The binder covered a patch of a ricin B lectin domain-containing protein from Agaricales, a surface made largely of loops and a few strands, where aromatic and aliphatic side chains lay among glycines and aspartates.

Target sequence: MSQPQEGQKDKIVNAKTGTVLDVSGVDNQTISGYTDHGGDNQKFRLEKNDEGRWLFRVSHTDHYVGVNGFTGDGTPLVAVEEPFGWDMYPDDEDGSVYRIYVPGAPAPLNWDLSDHGSATPGTIVTLWGKWEGRHQCWRFVEA

Starting design, a 68-residue minibinder: SEFLNKLKILQEIAEGLDPAEVNAVFVEHMREARELSDEEGITFKEAGAKLHEKYLAILREMKARANQ

Structure prediction before any mutation:
Amino acid sequence: MSQPQEGQKDKIVNAKTGTVLDVSGVDNQTISGYTDHGGDNQKFRLEKNDEGRWLFRVSHTDHYVGVNGFTGDGTPLVAVEEPFGWDMYPDDEDGSVYRIYVPGAPAPLNWDLSDHGSATPGTIVTLWGKWEGRHQCWRFVEA
Amino acid sequence: SEFLNKLKILQEIAEGLDPAEVNAVFVEHMREARELSDEEGITFKEAGAKLHEKYLAILREMKARANQ
Repeated sequence: MSQPQEGQKDKIVNAKTGTVLDVSGVDNQTISGYTDHGGDNQKFRLEKNDEGRWLFRVSHTDHYVGVNGFTGDGTPLVAVEEPFGWDMYPDDEDGSVYRIYVPGAPAPLNWDLSDHGSATPGTIVTLWGKWEGRHQCWRFVEA
Repeated sequence: SEFLNKLKILQEIAEGLDPAEVNAVFVEHMREARELSDEEGITFKEAGAKLHEKYLAILREMKARANQ
């Protein structure tokens, strides 16, 4: 029902906190969990690249969710100008929510709302090794 | 943010160094930040920022050795 669909514009909602993925309107780079205020900086167009990987294009700048510099536990998500492809799969325990992995890492690294999934607005989202925490799971809601 | 700005400084210092060694330093920085955050009750980004000078010094030493 709330399945990610290519071409659809969605809010990306953390399964633990209910806060949404947010690209800062101040610096257009910082990605955090934030209170839903309906801004274009909280809405993402879902696309697929030629390799079949998912792209997340934020509506206010048309930049993409990506990473910059290094890849590992704690790598922050940032908005980047170039398309960045992600591997996305339903969670093994709850198929209504999704985990989003950086491709090519030697261990599964997926999106993680930091601070053990804090609902505090501005809590950064990073890569982290996959584990059972619901703060690593995301729901796609048509916006 | 302060956290991202400090990471950009570290990435600039690391320019030209062995990518695998650099990646290991950043991973250790983040693992120590998680540990400090849990121990002190501060946010992950605050902990990462507090450890900045330590990891800056590590990268500067790596850069100095690479230039020998």

All structures and outcomes here were computed from models of the interface, not measured.

At the start, the binder's first helix lay against the target's Phe70, Pro76, Val78 and Ile124. Its second ran from target Phe70 and Asp73 to Trp128 and His116, and its third began beside target Asp115 and Ile124. This design was the first baseline, the best so far, on which substitutions were made.

## Round 1

Predicted affinity after Phe26Val/Ser37Leu/Lys45Arg was greatly reduced. No reliable bound structure emerged. In the baseline, binder Phe26 had rested on target Phe70, Ser37 had grazed target Asp115, and Lys45 had hydrogen-bonded to the backbone of target Gly122 while lying against Ile124. Valine's shorter reach may have mattered, but the three effects could not be separated.

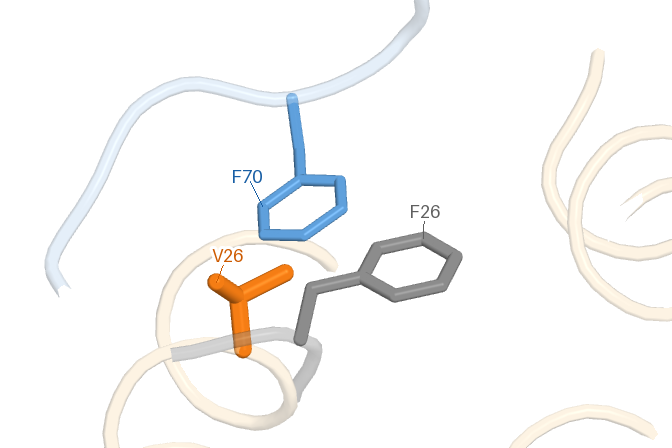
Phe26Val, overlaid on the earlier pose near target Phe70, with the old side chain gray, the new one orange and target residues blue. These views use one predicted model apiece and draw its polar contacts as dashes; the text follows the consensus of the predictions, so the two can differ.

## Round 2

Following Met30Gln, the modelled complex was far less stable. The methionine, in the binder's second helix, had fitted against target Phe70, Asp73 and Gly74; with glutamine, the binder could not be placed with confidence. The two side chains are similar in length, so burying a polar amide was the likely cost.

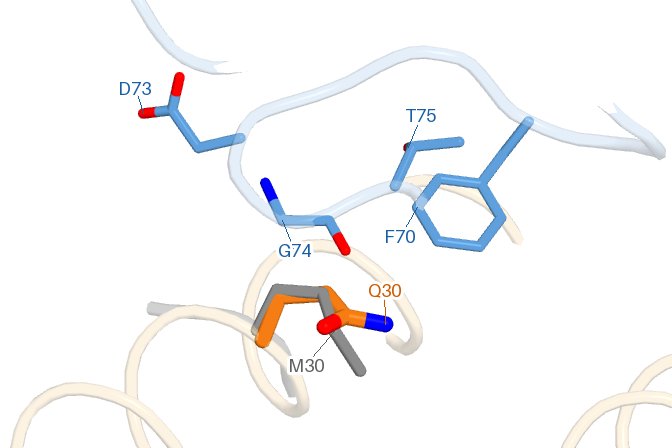
Met30Gln beside target Phe70, Asp73, Gly74 and Thr75.

## Round 3

Phe3Leu/Met30Leu, compared with the baseline, was predicted to reduce affinity sharply. The binding mode became uncertain. Binder Phe3 had covered target Pro76 and Ile124. Both replacements were hydrophobic, which pointed to shape: leucine lacks the flat ring of one original residue and the slender, flexible chain of the other.

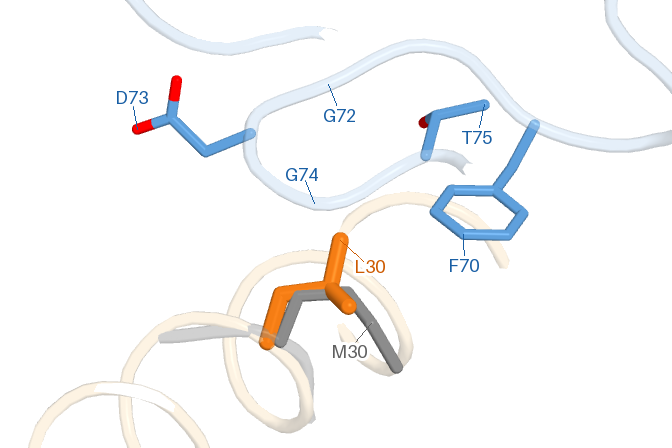
Met30Leu, overlaid on the earlier pose, with target Phe70 and Gly72 to Thr75.

## Round 4

Introducing Phe3Tyr/Phe26Tyr/Arg31Glu was expected to lower binding greatly. The model found no convincing complex. The tyrosines added hydroxyls at two nonpolar contacts, and glutamate put a like charge where binder Arg31 had formed a salt bridge with target Asp73. Any of these could have contributed.

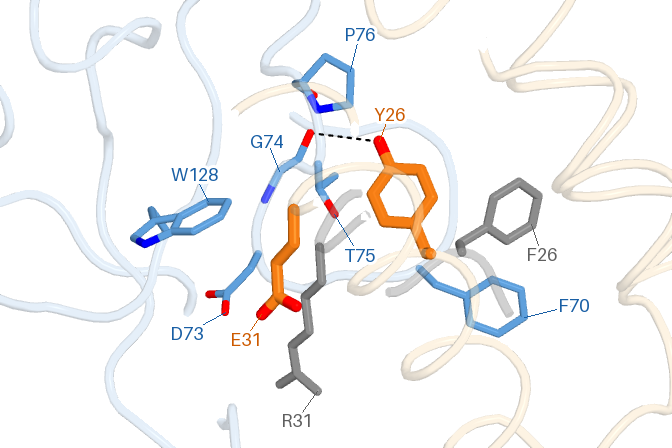
Phe26Tyr and Arg31Glu near target Phe70, Asp73, Pro76 and Trp128.

## Round 5

According to the structural model, Arg34Lys/Ile42Leu decreased binding substantially. Binder residue 34 still lay on target Trp128, and loop residue 42 had no lasting target contact in either form, but binder Phe44 lost touch with target Ser114. Arginine's flat guanidinium may suit an indole ring better than lysine's amine, though the contacts hardly explained so large a drop.

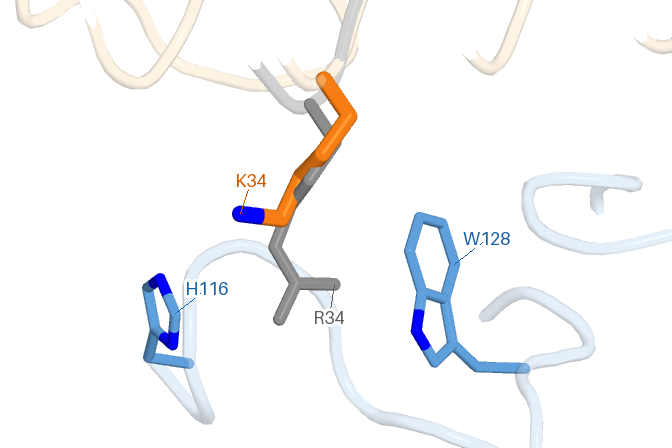
Arg34Lys beside target His116 and Trp128.

## Round 6

Applied to the baseline, Arg34Phe/Lys45Ile was predicted to be strongly detrimental. The new phenylalanine touched target His116 as well as Trp128. Isoleucine stayed against target Ile124 but could not make lysine's hydrogen bond to Gly122. Binder Leu7, Met30 and Thr43 also lost contact with target Phe70, Asp73 and Asp115, respectively, suggesting a poorer overall fit.

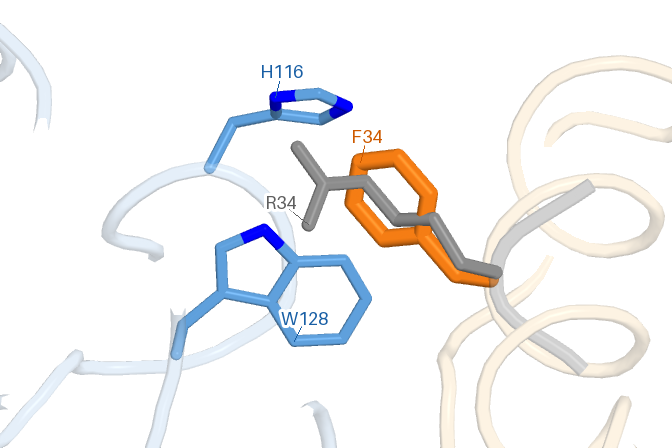
Arg34Phe with target His116 and Trp128.

## Round 7

Computed affinity after Phe3Trp/Arg34Glu was much reduced. No dependable placement was found. Tryptophan may have been too bulky over target Pro76 and Ile124, while glutamate replaced the cation on target Trp128 with an anion, a poor partner for an aromatic face. Neither was tested alone.

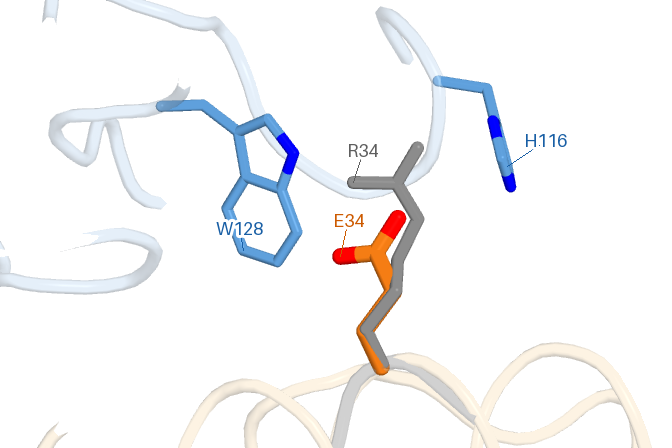
Arg34Glu, overlaid on the earlier pose, near target His116 and Trp128.

## Round 8

Following Phe26Ile, the predicted complex was far less stable. This one substitution at the contact with target Phe70 left the binder without a well-defined position. Like valine in round 1, isoleucine branches close to the backbone, and it probably could not reach or cover the target's ring as well.

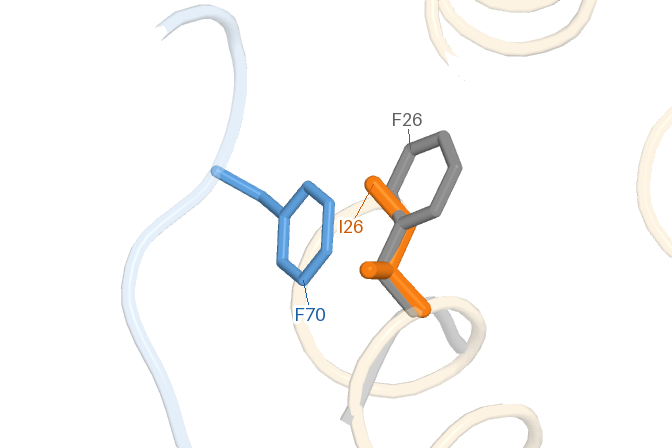
Phe26Ile, overlaid on the earlier pose, beside target Phe70.

## Round 9

Lys8Asn/His52Phe was predicted to enhance affinity, and became the baseline. In the binder's first helix, Lys8 had hydrogen-bonded to target Gln29, which asparagine only brushed. Residue 52, in the third helix, made no steady target contact before or after. Binder Leu7 lost target Phe70, and Met30 lost target Asp73. The contacts did not explain the gain; better packing within the binder was one possibility.

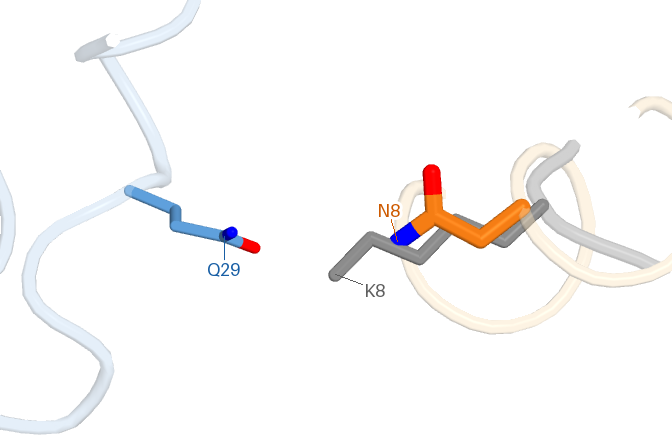
Lys8Asn beside target Gln29.

## Round 10

Introducing Glu32Asp was expected to raise binding, and it was carried forward. This shortened a side chain in the binder's second helix while keeping its charge. Neither residue engaged the target consistently, so the contacts offered no explanation.

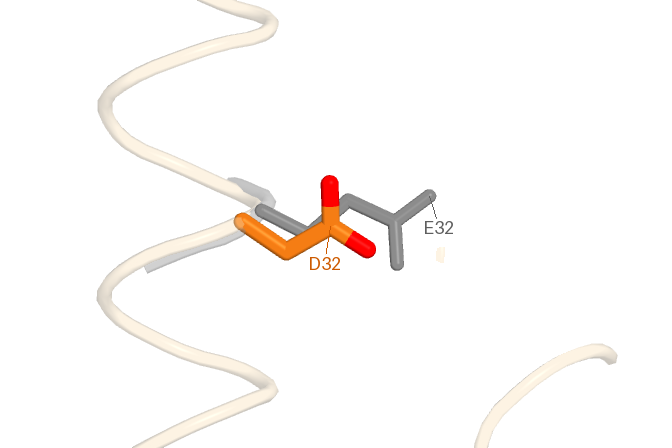
Glu32Asp, with no target residue near enough to be drawn.

## Round 11

According to the model, Lys45Phe decreased binding. Lysine had offered its amine to the backbone of target Gly122 and its carbon chain to Ile124. Phenylalanine kept neither interaction, and neighbouring binder Phe44 lost a contact with target Thr126. A flexible chain with a polar tip seemed to suit this spot better than a rigid ring.

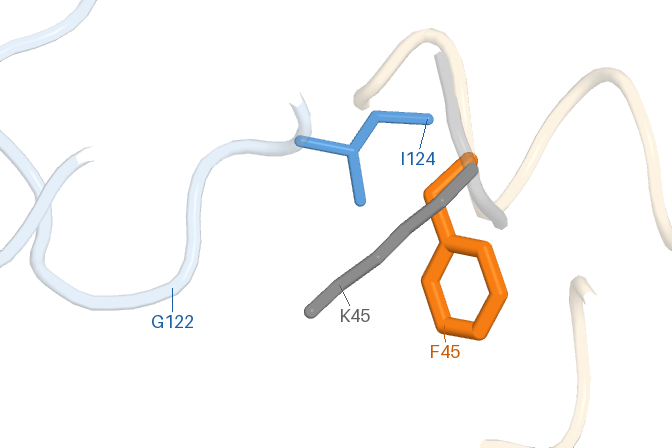
Lys45Phe near target Gly122 and Ile124.

## Round 12

Lys6Tyr/Phe26Met/Gly48Val was predicted to be beneficial, and all three entered the baseline. Binder Met26 kept the contact with target Phe70, plausibly because its unbranched chain could adapt to the ring. Binder residues 6 and 48 stayed clear of the target. Elsewhere, binder Val27 joined in against Phe70 and Ser1 gained packing and a hydrogen bond with target Thr30, while Thr43 and Phe44 lost target Asp115 and Thr126, respectively. No single substitution could be credited.

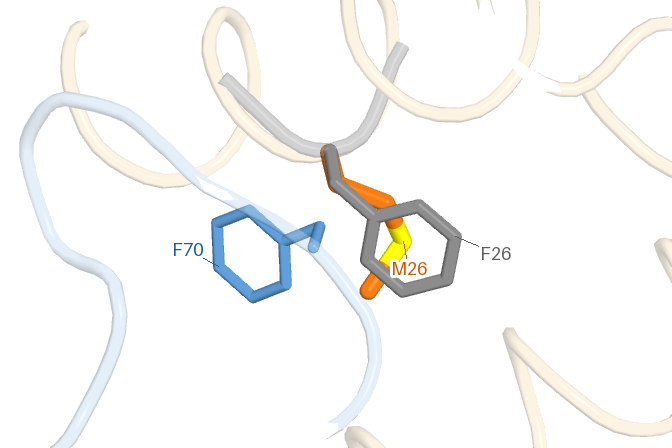
Phe26Met against target Phe70.

## Round 13

Predicted affinity after Phe3Leu was about unchanged, and the baseline stayed. Leucine retained target Ile124 but not Pro76. Binder Lys45 also let go of target Gly122 and Ile124, so those contacts were apparently not indispensable. This tolerance made Met30Leu the likelier cause of the drop in round 3, although the baseline had changed since.

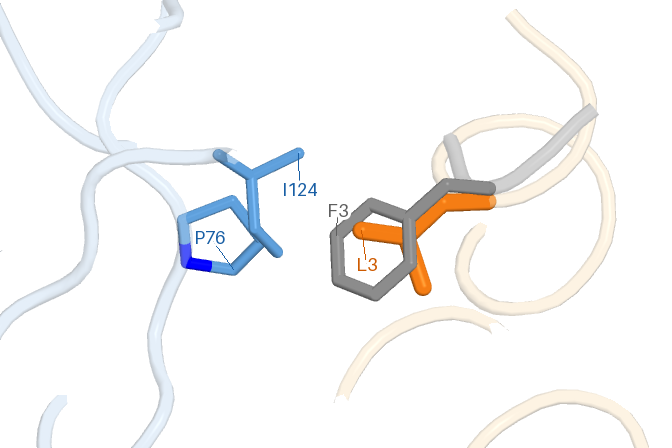
Phe3Leu with target Pro76 and Ile124.

## Round 14

Following Val27Ala/Asp38Asn/Ile42Arg, the modelled complex was much less stable. Binder Val27 had sat against target Phe70 and Gly72, whereas alanine only grazed Asp73. Residue 38 kept its hydrogen bond to target His116, and residue 42 remained marginal to target Asp115. Binder Asn23 lost its hydrogen bond to the target's Thr71 backbone, and Arg31 its salt bridge to Asp73. The smaller residue 27 may have loosened the helix's hold on this loop, though it was not tested alone.

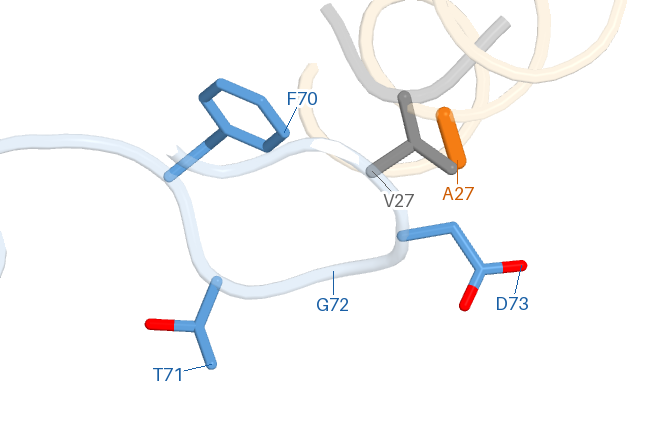
Val27Ala beside target Phe70, Thr71, Gly72 and Asp73.

## Round 15

Gln11Arg/Asn23Gln/Met26Phe, compared with the baseline, was predicted to reduce affinity greatly. Binder residue 11 traded packing against target Gly69 for a hydrogen bond to the Asn68 backbone, and Gln23 kept the bond to target Thr71. The restored Phe26 spread across target Phe70, Gly74 and Thr75. Binder Val22 gained Phe70, but Val27 and Met30 both lost it, and Val27 also left Gly72. The ring may have displaced its neighbours, though the other substitutions could have shared responsibility.

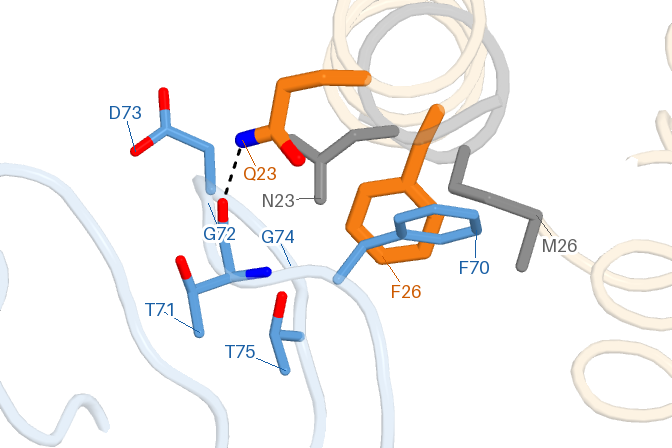
Asn23Gln and Met26Phe along target Phe70 to Thr75.

## Round 16

Introducing Ser1Val/Val27Asn/Phe44Ser was expected to lower binding sharply. At the binder's N-terminus, valine merely touched target Asp27, without the hydrogen bonds to Asp27 and Thr30. Binder Asn27 bonded to the target's Thr71 backbone but gave up Phe70. Ser44 added a hydrogen bond to target Asp115 but lost the packing against Ser114 and Trp128. Binder Leu7 regained Phe70, while Met30 lost Asp73. The new polar contacts apparently did not compensate for the combined losses.

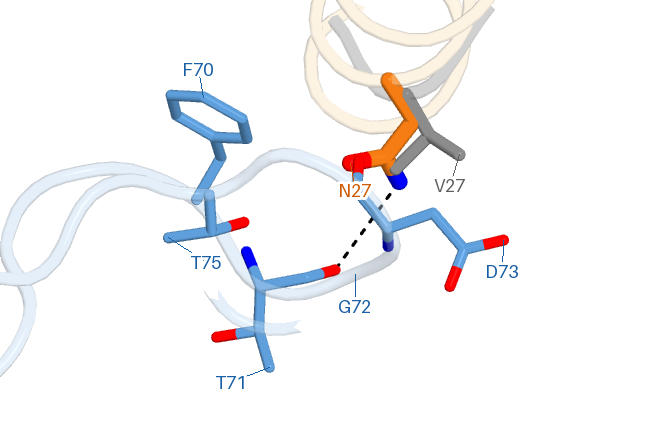
Val27Asn near target Phe70, Thr71, Gly72, Asp73 and Thr75.

## What the predictions favored

The best design was the baseline from round 12, carrying Lys6Tyr/Lys8Asn/Phe26Met/Glu32Asp/Gly48Val/His52Phe. It had a confidently modelled interface and was predicted to bind far better than the start.

Final sequence: SEFLNYLNILQEIAEGLDPAEVNAVMVEHMRDARELSDEEGITFKEAVAKLFEKYLAILREMKARANQ

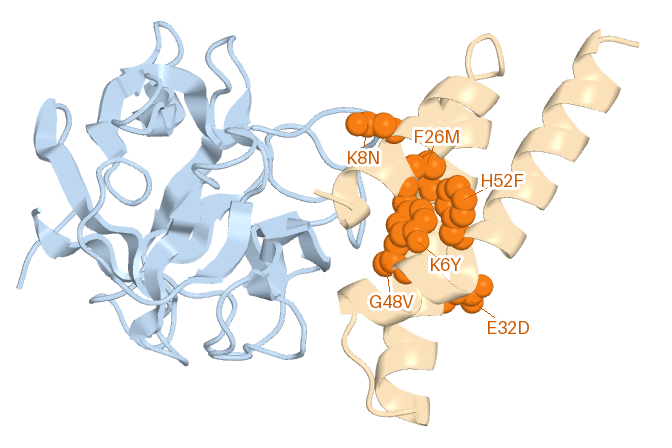
The whole final complex, with the target pale blue, the binder pale orange and side chains differing from the start as orange spheres.

The predictions favored a snug nonpolar cluster around target Phe70, formed by binder Met26, Val27 and Met30. Position 26 accepted methionine or phenylalanine, and position 30 did best with its slender methionine. Over target Pro76 and Ile124, binder position 3 took phenylalanine or leucine, with Leu4 and Leu7 packing alongside.

The favored design also covered target Trp128 with binder Arg34 and Phe44, and paired Arg31 with target Asp73. Hydrogen bonds ran from binder Ser1, Asn23, Asp38 and Lys45 to target Thr30, Thr71, His116 and Gly122, respectively. Except for Lys45, these residues were changed only in combination, so their individual importance was less certain.

The clearest things to avoid were isoleucine at binder position 26, a polar amide at 30 and an aromatic ring at 45. Variants that shrank Val27, made Phe44 polar or put acids at 31 or 34 also fared poorly in the models, and added contacts did not by themselves mean better predicted binding.